The site on this target is crowded with acidic side chains, and small apolar patches lie between them. Bringing a binder close strips water from those acids, so each buried charge needs a partner, while the apolar patches need snug, greasy cover. The difficulty is doing both on the same face of a helix.

The target is an endo-chitosanase from leotiomyceta, possibly a single domain of it, and the binder is an 83-residue helical minibinder. Every structure and every effect on binding described here is a plausible estimate from computation, and none was measured at the bench.

Target sequence: MHVLSTLILSSVGLASAFDVPANLQAIYDAHKSGDCKKTLSSGYDDGTKGTTDMGYCGDIDGVIFLHSTKGAYADMDIDCDGVNRSAGDCANDGSGQDETAFKSEVADYGIEDLDANLHPYVVFGNEGSSPSFMPDEHGMEHLSVMAVVCGGKLHYGIWGDTNGATSTGEASISLAKLCFPNEGITGNSGHGDKDVLYIGFTGTDAVPGSDADWSAKDSKTFEASIKSLGDKLVAGLGGSTDSKVTTGGSAASFVTSAKATTSIKDKSTTSTTKTKTRTLSSTPASTKTGSSCRQD

Starting binder sequence: GRPLTPEEREDLAELRAELADLQRRYAEVLAEHAEAERAIAARRDPSEEQQRLDRRLKVTLIVALRYLGKRMVEVRTDIAALQ

Structure prediction before any mutation:
Amino acid sequence: MHVLSTLILSSVGLASAFDVPANLQAIYDAHKSGDCKKTLSSGYDDGTKGTTDMGYCGDIDGVIFLHSTKGAYADMDIDCDGVNRSAGDCANDGSGQDETAFKSEVADYGIEDLDANLHPYVVFGNEGSSPSFMPDEHGMEHLSVMAVVCGGKLHYGIWGDTNGATSTGEASISLAKLCFPNEGITGNSGHGDKDVLYIGFTGTDAVPGSDADWSAKDSKTFEASIKSLGDKLVAGLGGSTDSKVTTGGSAASFVTSAKATTSIKDKSTTSTTKTKTRTLSSTPASTKTGSSCRQD
Amino acid sequence: GRPLTPEEREDLAELRAELADLQRRYAEVLAEHAEAERAIAARRDPSEEQQRLDRRLKVTLIVALRYLGKRMVEVRTDIAALQ
Repeated sequence: MHVLSTLILSSVGLASAFDVPANLQAIYDAHKSGDCKKTLSSGYDDGTKGTTDMGYCGDIDGVIFLHSTKGAYADMDIDCDGVNRSAGDCANDGSGQDETAFKSEVADYGIEDLDANLHPYVVFGNEGSSPSFMPDEHGMEHLSVMAVVCGGKLHYGIWGDTNGATSTGEASISLAKLCFPNEGITGNSGHGDKDVLYIGFTGTDAVPGSDADWSAKDSKTFEASIKSLGDKLVAGLGGSTDSKVTTGGSAASFVTSAKATTSIKDKSTTSTTKTKTRTLSSTPASTKTGSSCRQD
Repeated sequence: GRPLTPEEREDLAELRAELADLQRRYAEVLAEHAEAERAIAARRDPSEEQQRLDRRLKVTLIVALRYLGKRMVEVRTDIAALQ
């Protein structure tokens, strides 16, 4: 491995570090035109008002990903939340917010909050809306690694924010610029094609913690600090693709390790969860302002 | 400037009412967030489950504040476009 890094640096590699591995490419190809069989939640919009065709798919154990009922993926809208939210190409985003959803947890790593210009992150999950989806109630950890297939390449970010409404397909400007360096990405201008696969990994093993370079001065440095963990997580998906026919031997053998720990026995405690958190399900009032900006 | 049409005056009044409602809701959630932070800071030896619930509550409140803040910016922009 370490010997190979020299090779990559010195030549135009057909095998750049961010090529999509065959197992992940097979997952991408299989769901690009196929249905999600295990829908965790659905009814989210793709950025076009009135659409309800996006959902969270659980077809692959240990993974949650965005998927469209139209047999496609998501776009990439731009998030400019956190520190320095008006800096650089975020300056034209008048709606950026001062805080990401996980600000108080990021502080444990010695920074005030995420910086959308520096930290590649995904906005994942939908809270305070109907429908709603909280990935951490499905086993994703806050600030865990996410894999993103975009522009025919693989990039890594973290689950760094969540949406207060029903929109999907949103990432920090830094992640969008890694994915689409030649598309003129700004706070108001993202990637419109519905071809981005966002993958969240469940379990505490997906959390880079102090191993990530939270104080990095650019997005490539931050991404590099989580790449080893991301590559390990993506390599773990290879068990699914081996079912296709490894010639040898066959087929039947590799599956099963995934489910053992999910036997959470306690549905009887559901009655204690009446924590009346203000889930913001009453946010419908905010939808009427719309676009009817009248002038004249 | 130029006087607004009757339709534009109605639109402006609705936008101003919406902004006032958003500001009130923002202040309420901000107070809830401050109360939650004091309560969390006062806990002694919280269990893992309590810590999880506390993190969940903080996220819920922050997401609410950000949503309301974003709506206020959008509504202020629409108001400015009429003036």

The starting binder met the target mainly through its second helix. There R56 formed salt bridges with target E127 and D136, and R66 paired with D161 and hydrogen-bonded to the backbone of E99 and T162. R55 lay against E105, V59 against F102, V63 against E127 and A64 against L280. This was the first lead.

## Trial 1: positions 66 and 70

The first variant carried two mutations in helix 2, R to L at position 66 and K to Q at position 70. It was predicted to bind far more weakly, and the lead stayed as it was. R66 had held D161 and the backbone of E99 and T162, whereas K70 had only brushed Q97. The model could not settle on a placement for the variant. Leucine has neither charge nor hydrogen-bonding groups, which probably hurt beside an acid, though the two mutations were not separated.

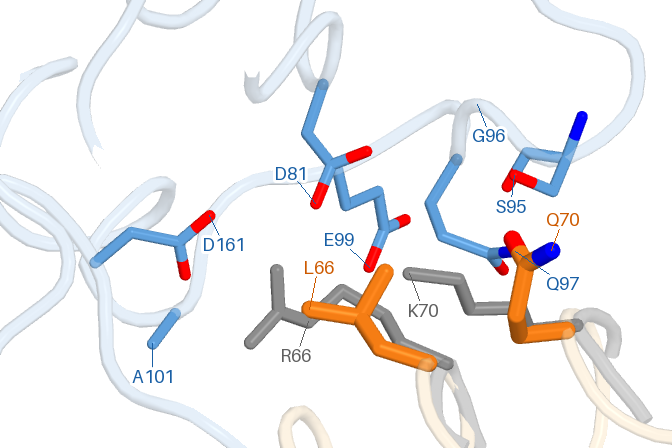
R66L and K70Q, with the old side chains in gray, the new ones in orange and target residues including D81, Q97, E99 and D161 in blue; the variant is laid onto the earlier design's pose. Only one of the repeated predictions is pictured each time, with dashes for its possible hydrogen bonds; a bond that most other predictions lack is treated as absent in the text.

## Trial 2: positions 7 and 18

Next came E to R at position 7 and E to Q at position 18, both in helix 1. In silico the variant performed about the same as the lead, which was kept. None of these side chains, old or new, made a lasting contact with the target. The pose moved a little, but mutations this far from the interface would be expected to matter little.

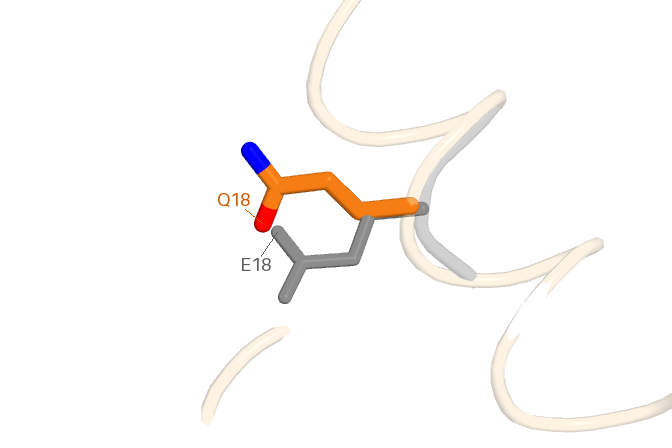
E18Q, with the old binder laid onto the new pose; no target residue is close enough to be drawn.

## Trial 3: position 60

A single mutation followed in helix 2, T to S at position 60. Predicted affinity was essentially unchanged, and the mutation was not carried forward. T60 had only grazed target E127, while S60 hydrogen-bonded to it in a slightly shifted pose. Both residues carry a hydroxyl, so the swap was a mild one, and the extra bond brought no clear predicted gain.

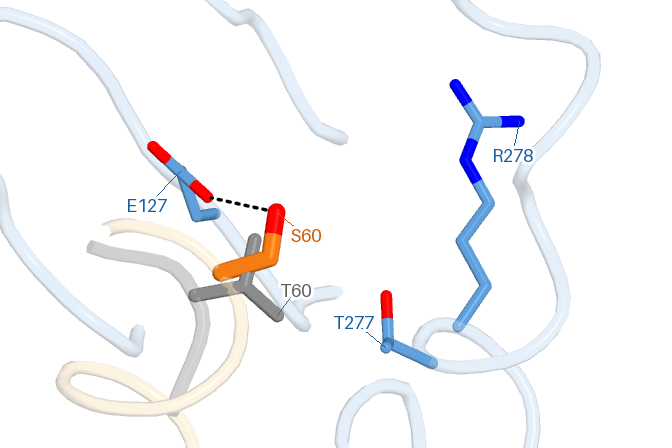
T60S beside target residues E127, T277 and R278.

## Trial 4: positions 58 and 60

This variant combined K to R at position 58 with T to S at position 60, both in helix 2. It was expected to be a stronger binder and became the current lead. The contacts do not explain why: R58 touched S104 as lightly as K58 had, S60 only grazed E127, and V63 lost its packing on E127 as the pose shifted. Because T60S alone had made no clear difference, the gain probably depended on K58R, either by itself or together with the serine.

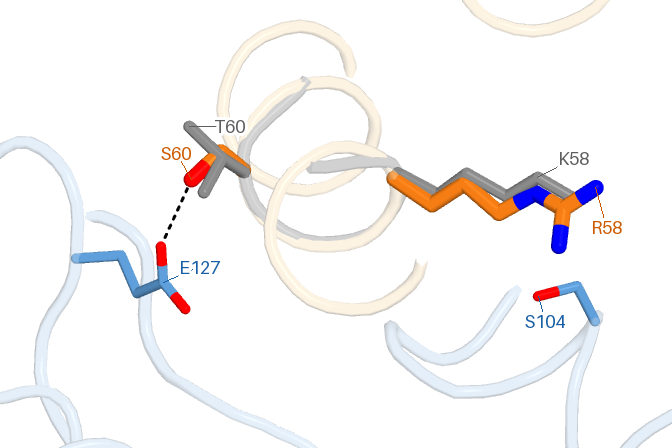
K58R and T60S near target residues S104 and E127, with the old binder laid onto the new pose.

## Trial 5: position 56

Here R became L at position 56, in the middle of helix 2. The mutation was expected to reduce affinity severely, so the lead was retained. R56 had bridged E127 and D136 and packed on D136. With leucine the model found no dependable pose. An uncharged side chain cannot answer two acids, and that is the likeliest reason for the loss.

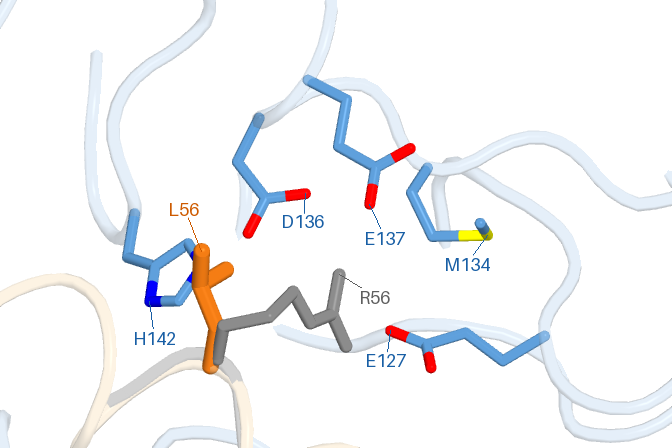
R56L near target residues E127, M134, D136, E137 and H142, with the variant laid onto the earlier design's pose.

## Trial 6: positions 21 and 56

Two charge-preserving mutations were paired, D to E at position 21 in helix 1 and R to K at position 56 in helix 2. The variant was predicted to bind much more weakly, and neither mutation was kept. D21 had no lasting contact with the target, while R56 held E127 and D136. Lysine is also positive, yet no reliable placement emerged. Charge alone may therefore not be enough at position 56, although D21E came along and the contacts cannot divide the blame.

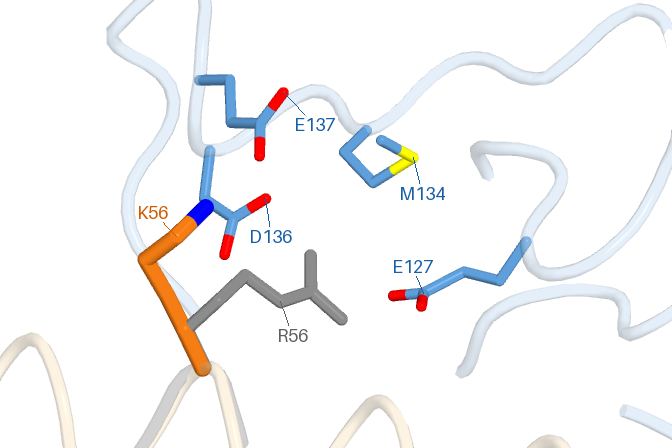
R56K near target residues E127, M134, D136 and E137, with the variant laid onto the earlier design's pose.

## Trial 7: positions 56 and 71

R to L at position 56 returned, this time with R to W at position 71, also in helix 2. Again the variant fell far behind the lead in silico, and the lead stood. R56 lost its bridges to E127 and D136, R71 had merely skimmed target R278, and the model offered no trustworthy pose. Since R56L alone had already been predicted to be very damaging, it is enough to account for this result; what the tryptophan added cannot be told.

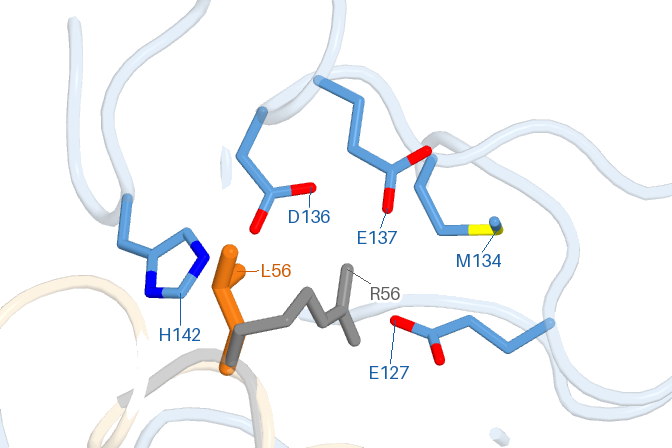
R56L near target residues E127, M134, D136, E137 and H142, with the variant laid onto the earlier design's pose.

## Trial 8: positions 21 and 55

D to E at position 21 in helix 1 was now joined by R to V at position 55, in helix 2. Computed affinity dropped sharply, and the lead did not change. In the lead, R55 packed on target E105 and formed a salt bridge with it, whereas D21 had no steady partner. No pose could be assigned with confidence to the variant. Valine cannot pair with an acid, so losing the bridge to E105 is a reasonable suspect, but D21E was not tested alone.

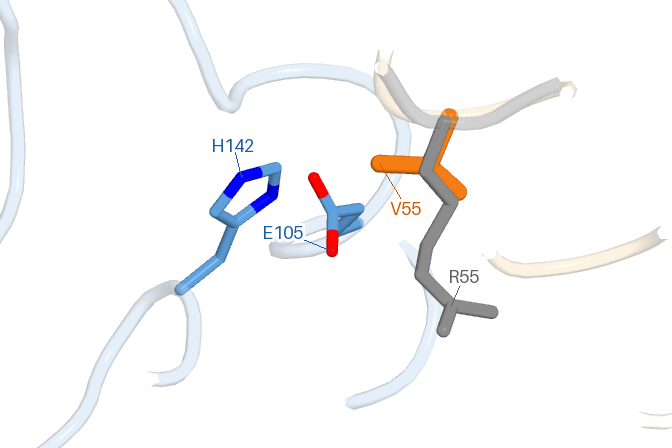
R55V near target residues E105 and H142, with the variant laid onto the earlier design's pose.

## Trial 9: positions 53 and 64

Two helix 2 mutations came next, L to E at position 53 and A to Q at position 64. Together they were expected to enhance affinity, and the variant became the new lead. Position 53 had no lasting contact before or after. A64 had none either, but Q64 packed on E127 and hydrogen-bonded to it. A polar side chain suits an acidic neighbor, which may have helped, though the whole pose also changed and the two mutations were never separated.

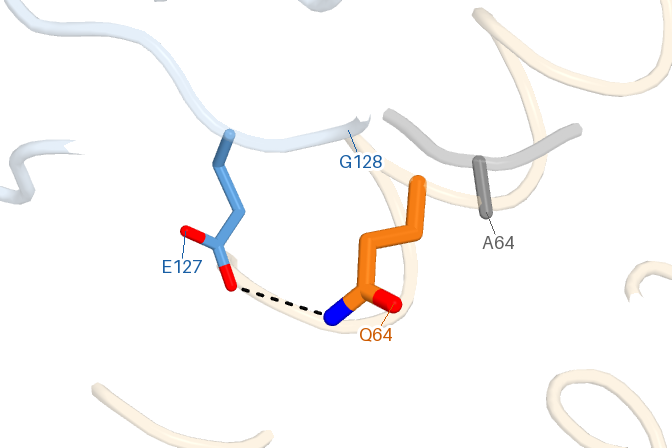
A64Q near target residues E127 and G128.

## Trial 10: positions 48 and 66

The mutations here were E to P at position 48 and R to Q at position 66, both in helix 2. This variant outperformed the lead in silico and replaced it. R66 had formed salt bridges with D81 and D161, packed on Q97 and A101, and hydrogen-bonded to the backbone of E99 and T162. Q66 exchanged the salt bridges for hydrogen bonds to the same two acids, and kept Q97 and the backbone of E99.

Elsewhere, R58 now packed on S104 and I62 on E99 and A101, while R25 and R56 each lost a hydrogen bond to the target's backbone. Glutamine's ability to hydrogen-bond without a charge evidently sufficed here in the model. P48 touched nothing, but its share in the gain remains unknown.

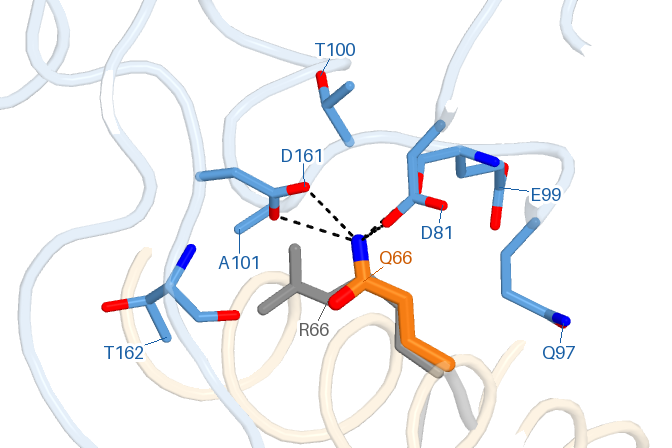
R66Q near target residues including D81, Q97, E99, A101 and D161, with the old binder laid onto the new pose.

## Trial 11: positions 59 and 71

V to T at position 59 was combined with R to M at position 71, both in helix 2. The variant was expected to be a far weaker binder, and the lead was kept. V59 had packed on A101 and F102; T59 kept only F102. Position 71 had no steady contact in either version. Threonine is close to valine in size but more polar, a plausible handicap against an apolar patch, though R71M cannot be cleared.

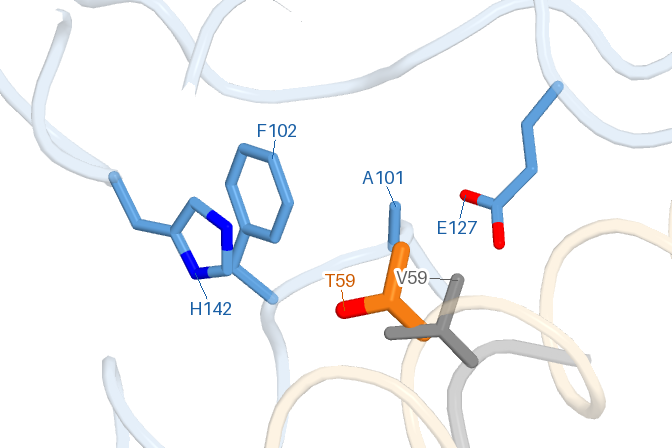
V59T near target residues A101, F102, E127 and H142.

## Trial 12: position 33

One mutation was made in helix 1, H to Q at position 33. Predicted binding grew tighter, and the variant became the current lead. H33 had barely reached target E99, while Q33 hydrogen-bonded to it after a small shift in pose. With no other mutation present, the predicted gain belongs to this one, and the new polar contact with an acid is its likely source.

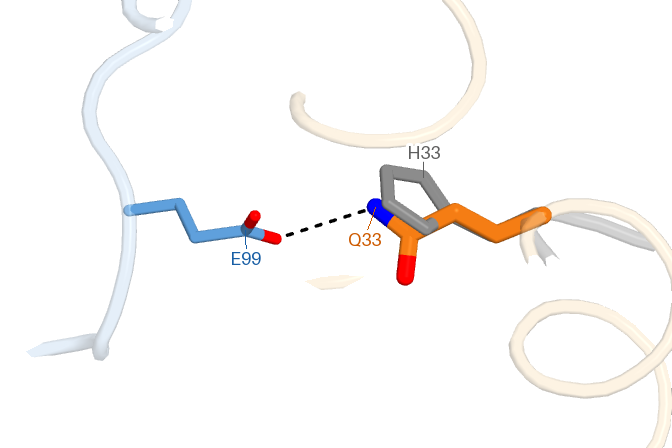
H33Q near target residue E99.

## Trial 13: positions 55 and 59

R to Y at position 55 and V to R at position 59 were introduced together in helix 2. The computed result was a steep loss, and the lead remained in place. R55 had packed on E105, and V59 on A101 and F102. The variant had no convincing pose. Together the mutations removed a positive charge from beside an acid and put one against an apolar patch; either could have done the harm.

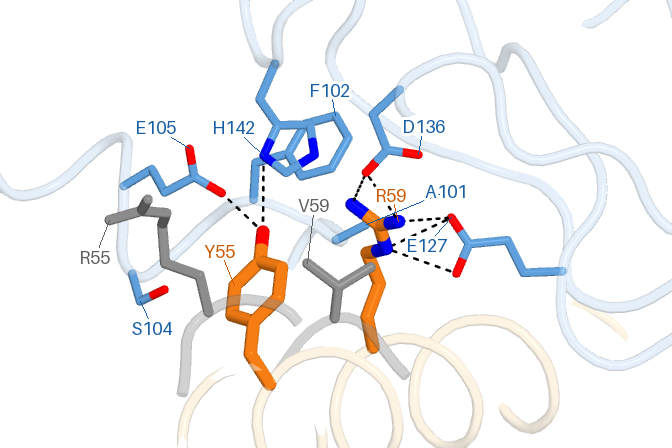
R55Y and V59R near target residues including A101, F102, E105, E127 and D136.

## Trial 14: positions 59 and 66

This variant paired V to F at position 59 with Q to H at position 66. It underperformed badly in silico, and the lead was unchanged. F59 kept A101 and F102 and added H142 and T162. H66, however, packed on Q97, E99 and T100 without any of the hydrogen bonds that Q66 had made to D81, D161 and the backbone of E99.

The bond from Q33 to E99 also disappeared, while S60 and V63 gained contacts with E127. More apolar contact did not make up for the lost polar network, though the fault cannot be pinned on one mutation.

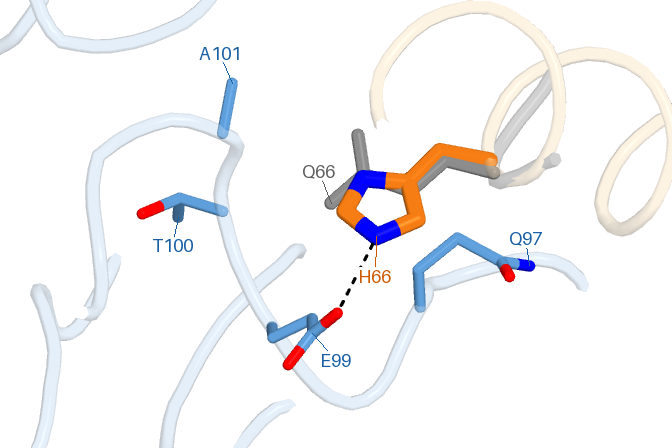
Q66H near target residues Q97, E99, T100 and A101, with the old binder laid onto the new pose.

## Trial 15: positions 56 and 70

Two helix 2 residues became isoleucine, R to I at position 56 and K to I at position 70. Affinity was predicted to fall steeply, and the lead was retained. The salt bridges from R56 to E127 and D136 vanished, and I56 simply lay against D136 and E137. K70 had lightly touched Q97, R294 and Q295; I70 packed on Q97. An apolar side chain among acids leaves their charge unanswered, the probable weakness here, although the pose changed as a whole.

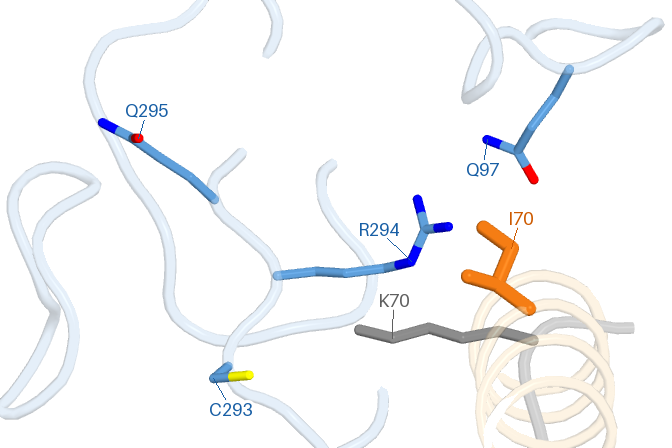
K70I near target residues Q97, C293, R294 and Q295.

## Trial 16: position 66

The last variant had a single mutation, Q to Y at position 66. It was expected to bind far more weakly and was not carried forward. Q66 had hydrogen-bonded to D81, D161 and the backbone of E99 while packing on Q97. With tyrosine the model gave no dependable placement. The ring is much bulkier than glutamine's side chain and probably does not fit in its place.

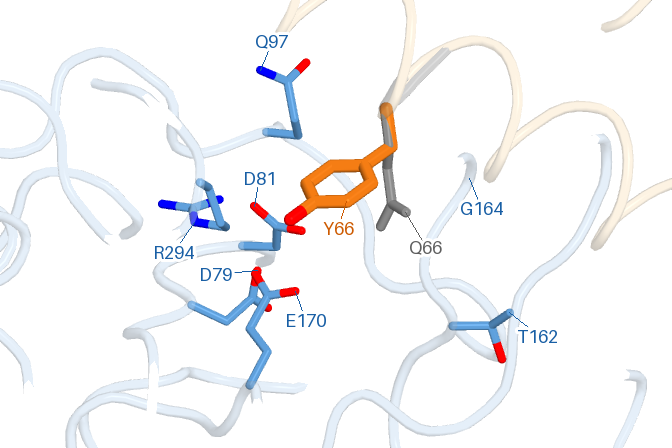
Q66Y near target residues including D81, Q97, T162, G164 and R294, with the variant laid onto the earlier design's pose.

## What this target wants from a binder

The best design overall was the lead set by H33Q, which also carried E48P, L53E, K58R, T60S, A64Q and R66Q. It was predicted to bind far more tightly than the starting binder, with a confidently modelled interface.

Final binder sequence: GRPLTPEEREDLAELRAELADLQRRYAEVLAEQAEAERAIAARRDPSPEQQREDRRLRVSLIVQLQYLGKRMVEVRTDIAALQ

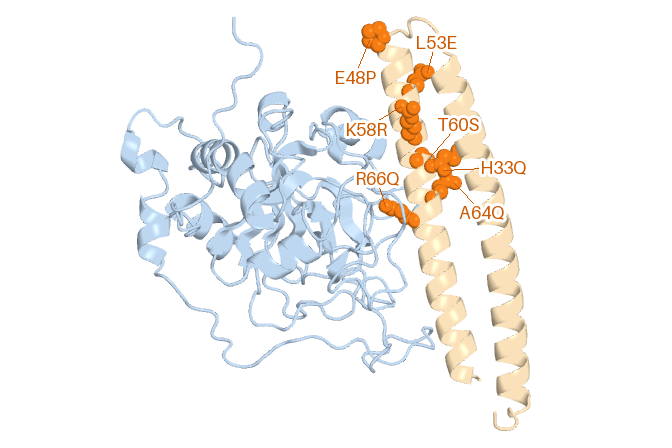
The whole final complex, with the target in pale blue, the binder in pale orange and the side chains that differ from the start as orange spheres.

The predictions favor a helix that places polar and positive side chains against the target's acids and a compact apolar one between them. Position 56 is the clearest case: arginine bridges E127 and D136, and leucine, isoleucine and lysine all came with large predicted losses, leucine even on its own. Arginine also looks best at position 55, beside E105, though valine and tyrosine were tried there only with other mutations.

Position 66 faces D81, D161 and the backbone of E99, and needs a side chain that can hydrogen-bond to them without crowding. Glutamine served well and arginine was workable, while tyrosine alone was very damaging; leucine and histidine also did badly, in combination with other mutations. At position 33, glutamine is favored over histidine for its bond to E99.

Position 59 calls for valine against A101 and F102. Threonine, arginine and phenylalanine all accompanied large losses, but never alone. Arginine at position 58 is probably helpful, and position 60 accepts threonine or serine. The gains that came with Q64 and P48 remain shared with their partner mutations, and Q64's contact with E127 is not part of the final modelled interface.

What to avoid, on these predictions, is an apolar side chain facing the acids, a charge against the A101 and F102 patch, or a bulky ring at position 66.